Q: Which surface of the target does the binder cover?

A: The target is a DUF951 domain-containing protein from the Terrabacteria group. The binder, an antibody Fv, covers strands carrying arginines and hydrophobic side chains, the neighboring loops and part of a helix. The structures and binding effects here are a model's predictions, presumably reasonable but not measured.

Q: Here is the target: MRTVQVHLDDRVEMRKPHPCGGRTWRIVRVGADIGMVCETCGRRVLIPRDVFNKRVKRVLPSQDETATGGVS

And the starting design: VH: QVQLVQSGAEVKKPGASVKVSCKASGYTSTFDVYHWVRQAPGQGLEWMGLINANTGYTNYHQNFKDRVTMTRDTSISTAYMELSRLRSDDTAVYYCARSDYNEDGNQYTAPWGQGTTVTVSS VL: DIVMSQSPSSLSASVGDRVTITCKSSQSIYYELDGINYLAWYQQKPGKSPKLLIYWAYKRLSGVPDRFSGSGSGTDFTLTISSLQPEDFATYYCQQFLSGLTFGQGTKLEIK

Folding the sequences together gives this model.
Amino acid sequence: MRTVQVHLDDRVEMRKPHPCGGRTWRIVRVGADIGMVCETCGRRVLIPRDVFNKRVKRVLPSQDETATGGVS
Amino acid sequence: QVQLVQSGAEVKKPGASVKVSCKASGYTSTFDVYHWVRQAPGQGLEWMGLINANTGYTNYHQNFKDRVTMTRDTSISTAYMELSRLRSDDTAVYYCARSDYNEDGNQYTAPWGQGTTVTVSS
Amino acid sequence: DIVMSQSPSSLSASVGDRVTITCKSSQSIYYELDGINYLAWYQQKPGKSPKLLIYWAYKRLSGVPDRFSGSGSGTDFTLTISSLQPEDFATYYCQQFLSGLTFGQGTKLEIK
């Protein structure tokens, strides 16, 4: 069984794009359901965790993970 | 309790540009989206486009993409719509509307601004 | 664009009548990811901005009287006013908000 751990403000890529063409979402709620906002059009959705786990492609690197020698 | 207040009425000549502002009070920021919608006299509602206030991403309706620019200033909670090369058939009331969320996280499009009348005449 | 078609374009009715306005989208506005129909209904009176009544096809915004109800799914939607009141004479618009916003052409509800 695939389980994908996410936290508030994580960015994710879903296996299917949003109808607006957007590919990336920001996590805005983590609980029994997962709340996400499309970073392209701002559409917010609330989906069950099992749906999220099946449909998420990957969790995108954070700014800290991509900033070599970064300050902050 | 978000309110949207738009800038005042404008009278323009053909060929000019108009820039309408939409200021939010009680602004609560996540990926809030501002829509611009116009209504010509006696006509229905026509969507012009949106701006994602957090990212600056815009999506313009095909009918306006060559003449419209939407921007925002997050420091003063204000969205802007500029329409260039005005024609007489651009005479309309221009509305801003914002996506909002209730306490259960349900998304809907309210509130709306009071409207800004733009008259294009020679 | 998702085209929204309303019927009728205008309607005459008396206080106390039950009225029905229909709206059809050119493609499904049901989003499989969250199971929601992204359909809203607005009321607009002359000189005023539109007022949201119903979203998600059926859900009344807080403060909207329960005589307003919405139903439908996929491409076919209905707004019903169960007992018309004097303040309900207005123009009504359906609207999709799945991808951009698209409005129906409006239904003008007039007093008979």

With each chain numbered sequentially, what does VH N54Y+Y57I+Y101L do?

A: In CDR-H2, Asn54 has no stable contact and Tyr57 rests on target Thr40, while Tyr101 in CDR-H3 grazes target Arg44. The variant ranks higher and becomes the working design. Tyr54 brushes target Arg26, Ile57 lies against target Glu39 and Thr40, and Leu101 has no lasting partner. Broader loop coverage may help, but no replacement can be credited alone.

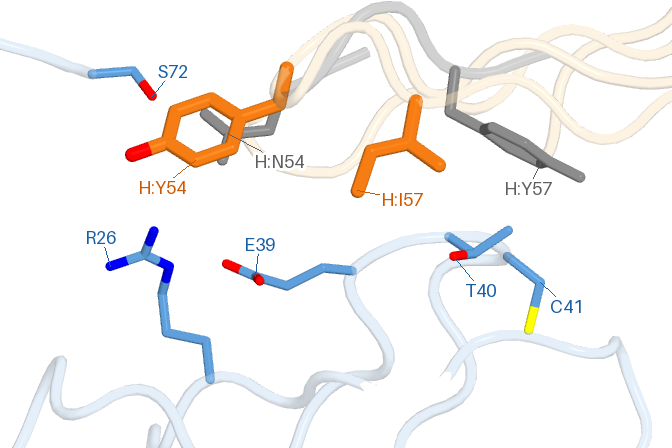
VH Y57I+N54Y is shown with target Arg26, Glu39 and Thr40, with old side chains gray, new ones orange and target residues blue. The close-ups each come from a single predicted structure, whose polar contacts are dashed; the discussion ignores those that don't recur across predictions.

Q: What about VH S99D?

A: Ser99 in CDR-H3 makes no consistent contact. The predicted effect is positive, and the replacement is kept. Asp99 forms a salt bridge with target Arg43, so pairing with that positive charge probably explains the gain.

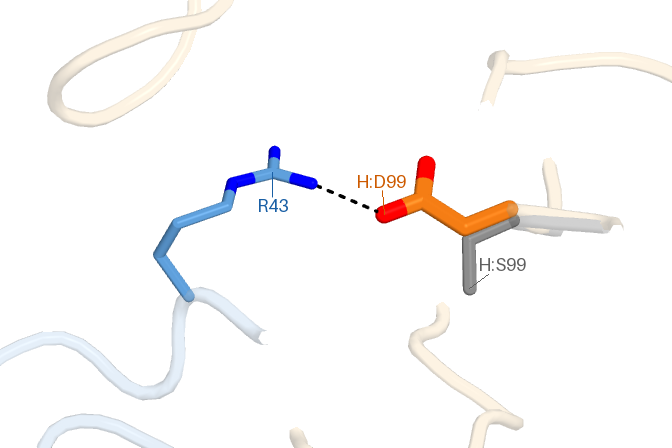
VH S99D is shown with target Arg43, the old binder overlaid on the new pose.

Q: And VH Q107W?

A: Gln107 in CDR-H3 lies against target Arg44 and hydrogen-bonds to its backbone and side chain. Tryptophan is computed to be unfavorable, so glutamine stays. The large ring only skims Arg44 and may be too bulky to settle here.

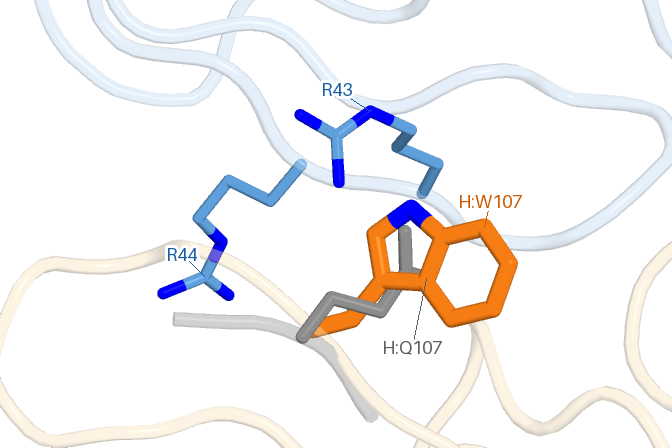
VH Q107W is shown with target Arg43 and Arg44, the old binder overlaid on the new pose.

Q: How does VH Q107E compare?

A: It puts an acid of similar size where glutamine meets target Arg44. The variant ranks far lower than the working design and is dropped. Glu107 stays against Arg44 and forms a salt bridge, so contacts alone hardly explain the fall. Perhaps burying another negative charge costs more than the pairing returns.

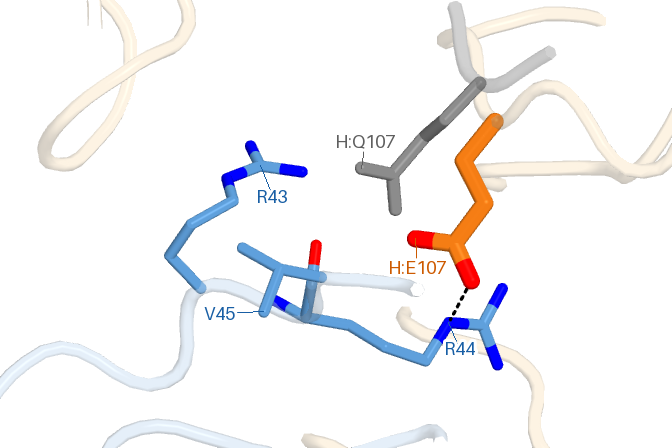
VH Q107E appears with target Arg43, Arg44 and Val45.

Q: What happens with VH F31Y + VL L98Y?

A: Phe31 in CDR-H1 touches target Val28, Arg29 and Arg44. Leu98 in CDR-L3 rests on target Pro19 and makes a backbone hydrogen bond to target His18. The pair is expected to reduce affinity greatly and is not kept. VH Tyr31 retains Val28 and makes a backbone hydrogen bond to Arg44, VL Tyr98 retains only Pro19, and VH Gln107 loses its packing against Arg44. Either tyrosine could be too large for its site.

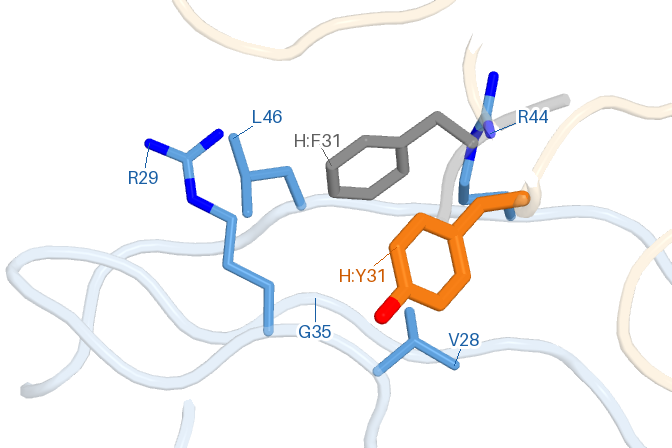
VH F31Y appears with target Val28, Arg29 and Arg44.

Q: And VH V33A+L101V?

A: Val33 in CDR-H1 grazes target Gly42, and Leu101 by now leans on target Arg44. This pair is computed to be favorable and joins the working design. Ala33 brushes target Cys41, and Val101 stays on Arg44. Elsewhere, VH Phe31 gains contact with target Val37, VH Asp32 forms a salt bridge with Arg44, and VH Asn52 hydrogen-bonds to the backbone of target Glu39. The smaller side chains may let their neighbors settle closer.

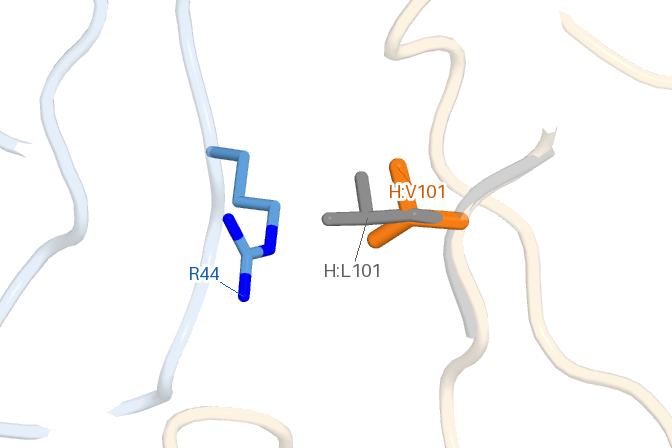
VH L101V is shown with target Arg44, the old binder overlaid on the new pose.

Q: What does VH Y54F + VL Y38E do?

A: Tyr54 lies against target Arg26, and Tyr38 in CDR-L1 against target Arg43. The predicted effect is negative, so both tyrosines remain. Phe54 preserves its contact, but Glu38 scarcely reaches Arg43. Losing that ring may outweigh a new salt bridge between VL Glu32 and target Lys16, though the replacements are not separated.

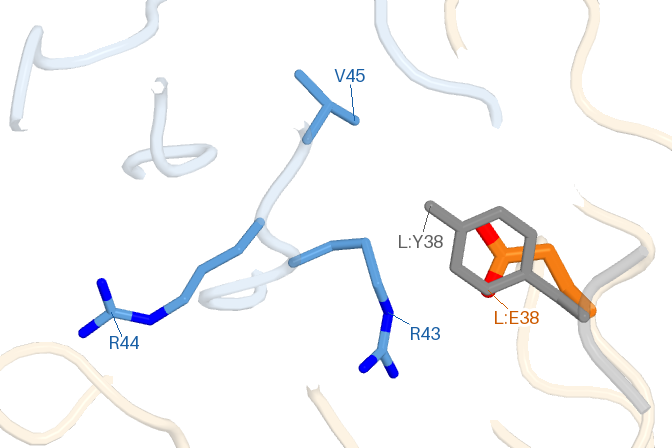
VL Y38E appears with target Arg43, Arg44 and Val45.

Q: How about VL Y38L+F97E?

A: Tyr38 and Phe97, which sits in CDR-L3, both press on target Arg43, and Phe97 adds a backbone hydrogen bond. Ranking far lower, the variant is set aside. Leu38 still touches Arg43 and Glu97 forms a salt bridge with it, but VH Asp99 and Gln107 lose their hold on that arginine. The new charge pair seems to displace a better arrangement, despite added VH packing on the target's Glu39 to Cys41 loop.

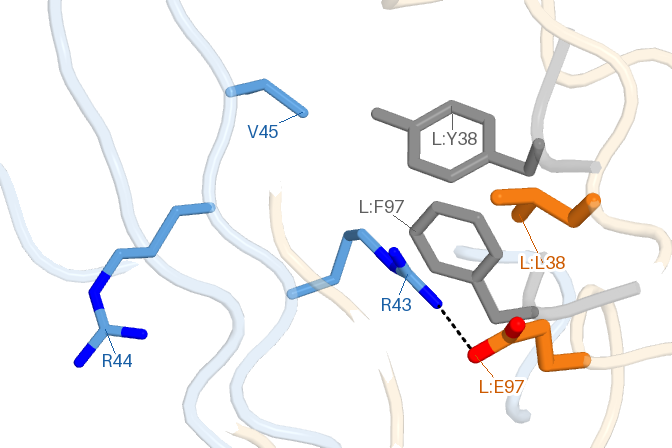
VL Y38L+F97E appears with target Arg43, Arg44 and Val45.

Q: And VH T55D?

A: Thr55 in CDR-H2 sits against target Glu39 and hydrogen-bonds to its backbone. Aspartate is computed to be strongly unfavorable, so threonine stays. Asp55 pairs with target Arg26 instead, and the pose shifts. New contacts appear, but VH Phe31 leaves target Arg26 and Val37, and VH Leu50 leaves target Cys41. Threonine probably helps hold the binder in position.

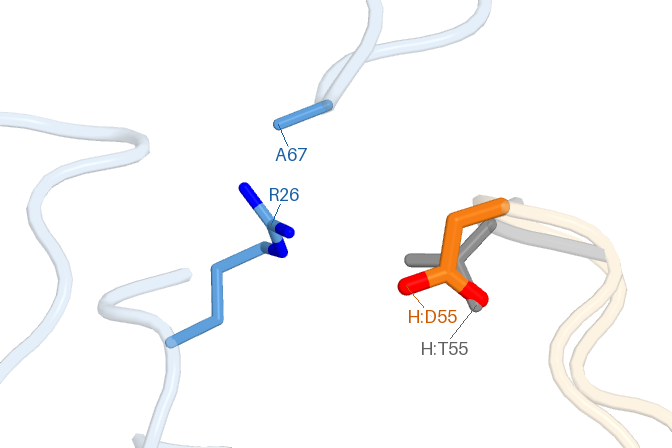
VH T55D is shown with target Arg26, the old binder overlaid on the new pose.

Q: What about VH N59S+D99I + VL F97H?

A: Asn59 in CDR-H2 grazes target Cys20, while Asp99 and Phe97 hold target Arg43. The combination is expected to reduce affinity and is not carried forward. Ser59 makes only light contact and His97 preserves the phenylalanine's interactions, but Ile99 finds no stable partner. VH Asp32 and Val101 also release target Arg44. The missing salt bridges plausibly contribute.

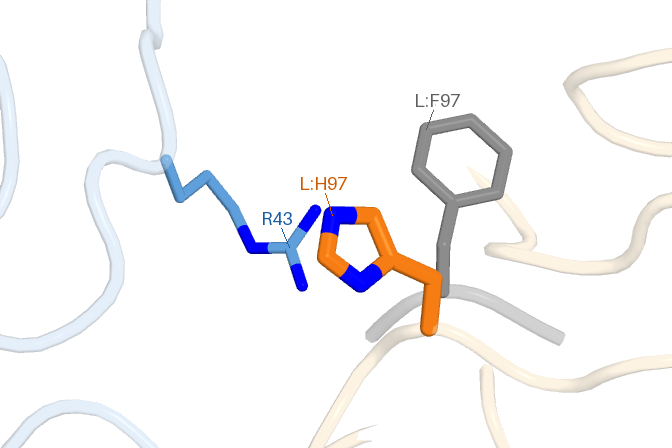
VL F97H appears with target Arg43.

Q: What comes of VH N59W + VL Y31I+F97Q?

A: Along with Asn59 near target Cys20 and Phe97 on target Arg43, this changes Tyr31 in CDR-L1, which covers target His18, Pro19 and Val45. The predicted effect is strongly negative, and the working design stands. Trp59 lies against target Cys20 and Cys41, but Ile31 loses contact and Gln97 keeps only the backbone hydrogen bond. The VH Asp99 salt bridge also disappears. Lost aromatic packing in VL is a likely cause.

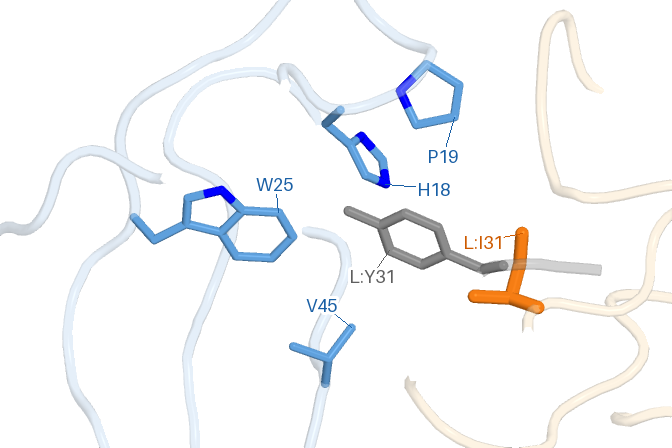
VL Y31I appears with target His18, Pro19 and Val45.

Q: And VH L50E + VL S99T?

A: Leu50 in CDR-H2 touches target Cys41, and Ser99 in CDR-L3 rests on target Pro19, hydrogen-bonding to its backbone. This variant ranks much lower and is discarded. Glu50 forms a salt bridge with target Arg43, while Thr99 moves to target Cys20. The pose shifts, pulling VH Phe31 off target Arg26 and Val37, which may cost more than the charge pair supplies.

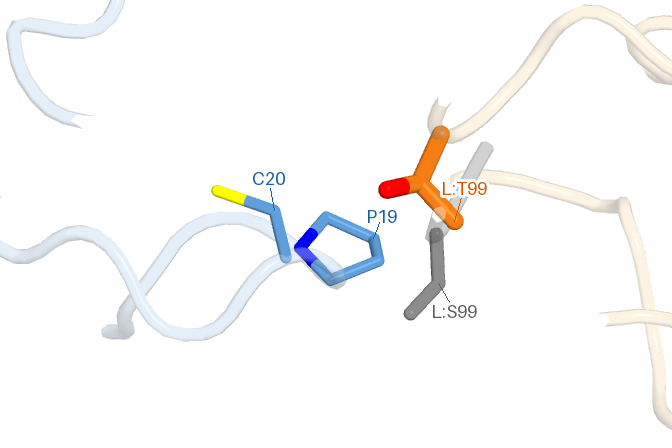
VL S99T appears with target Pro19 and Cys20.

Q: What does VH F31D+V101E + VL Y38D do?

A: Phe31 covers target Arg26, Val28 and Val37, Val101 touches target Arg44, and Tyr38 touches target Arg43. The set is computed to be highly unfavorable and is not kept. No reliable pose emerges, so new contacts cannot be described. Acids presumably cannot substitute for this packing, even beside arginines.

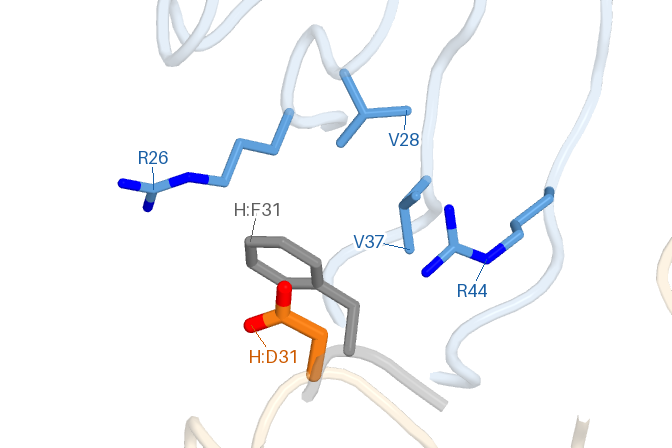
VH F31D is shown with target Arg26, Val28, Val37 and Arg44, the variant overlaid on the earlier pose.

Q: How about VH I57L?

A: Ile57 rests on target Thr40. The predicted effect is neutral, and isoleucine stays. Leucine makes the same contact, suggesting that either hydrophobic shape fits.

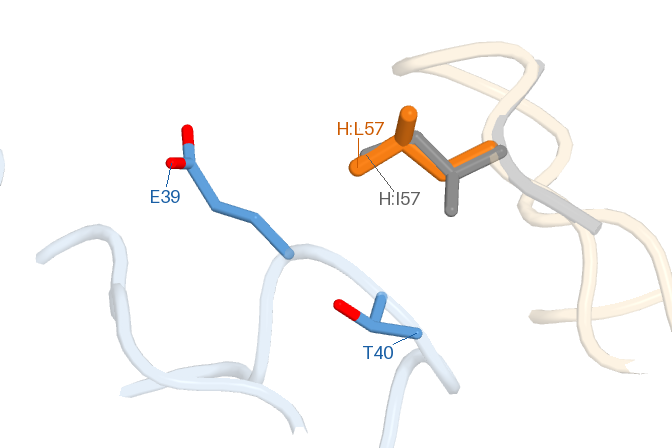
VH I57L appears with target Glu39 and Thr40.

Q: And VH Q107G?

A: Gln107 now hydrogen-bonds to target Arg43 and the backbones of target Gly42 and Arg44, and lies against both arginines. The variant ranks about the same, so glutamine remains. Gly107 only brushes the arginines, VL Tyr31 loses target Val45, and VL Glu32 gains a salt bridge with target Lys16. These contacts do not readily explain the tie, but the position seems to tolerate losing its side chain better than gaining bulk or negative charge.

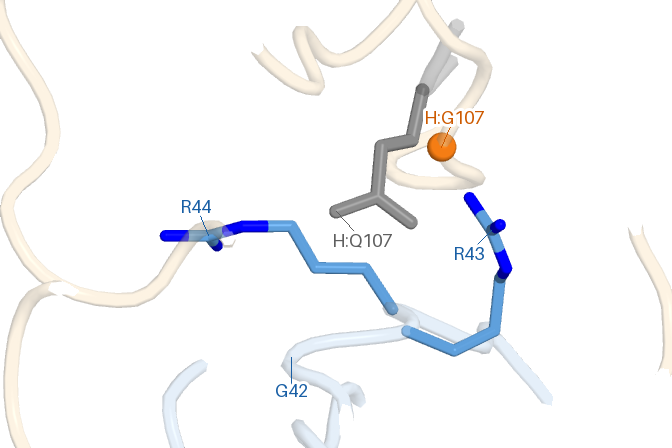
VH Q107G appears with target Gly42, Arg43 and Arg44.

Q: Which design ranks highest overall?

A: The one carrying VH V33A+N54Y+Y57I+S99D+Y101V, with VL unchanged. It ranks far higher than the start, and its interface is predicted with confidence.

Its sequence is: VH: QVQLVQSGAEVKKPGASVKVSCKASGYTSTFDAYHWVRQAPGQGLEWMGLINAYTGITNYHQNFKDRVTMTRDTSISTAYMELSRLRSDDTAVYYCARDDVNEDGNQYTAPWGQGTTVTVSS VL: DIVMSQSPSSLSASVGDRVTITCKSSQSIYYELDGINYLAWYQQKPGKSPKLLIYWAYKRLSGVPDRFSGSGSGTDFTLTISSLQPEDFATYYCQQFLSGLTFGQGTKLEIK

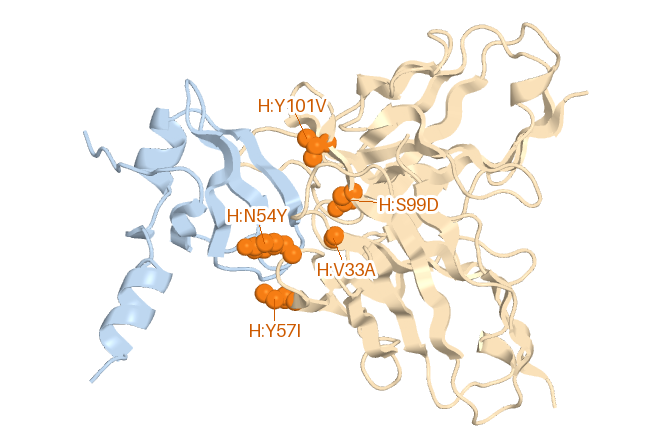
The final complex shows the target in pale blue and the binder in pale orange, with side chains that differ from the start as orange spheres.

Q: What does this target want from a binder?

A: The predictions favor well-placed acids surrounded by packing. Target Arg43 takes VH Asp99 plus aromatic rings at VL 38 and 97, and target Arg44 takes VH Asp32 and a compact Val101. Rings at VH 31 and VL 31 cover the target's valines and its Pro19 loop. Along the target's Glu39 to Cys41 loop, VH Asn52 and Thr55 supply hydrogen bonds to the backbone, while VH 50 and 57 supply hydrophobic contact.

They disfavor tryptophan or glutamate at VH 107, combinations that strip away those rings, and acids added merely because arginines are nearby. A new salt bridge often accompanies a lower rank when existing contacts give way.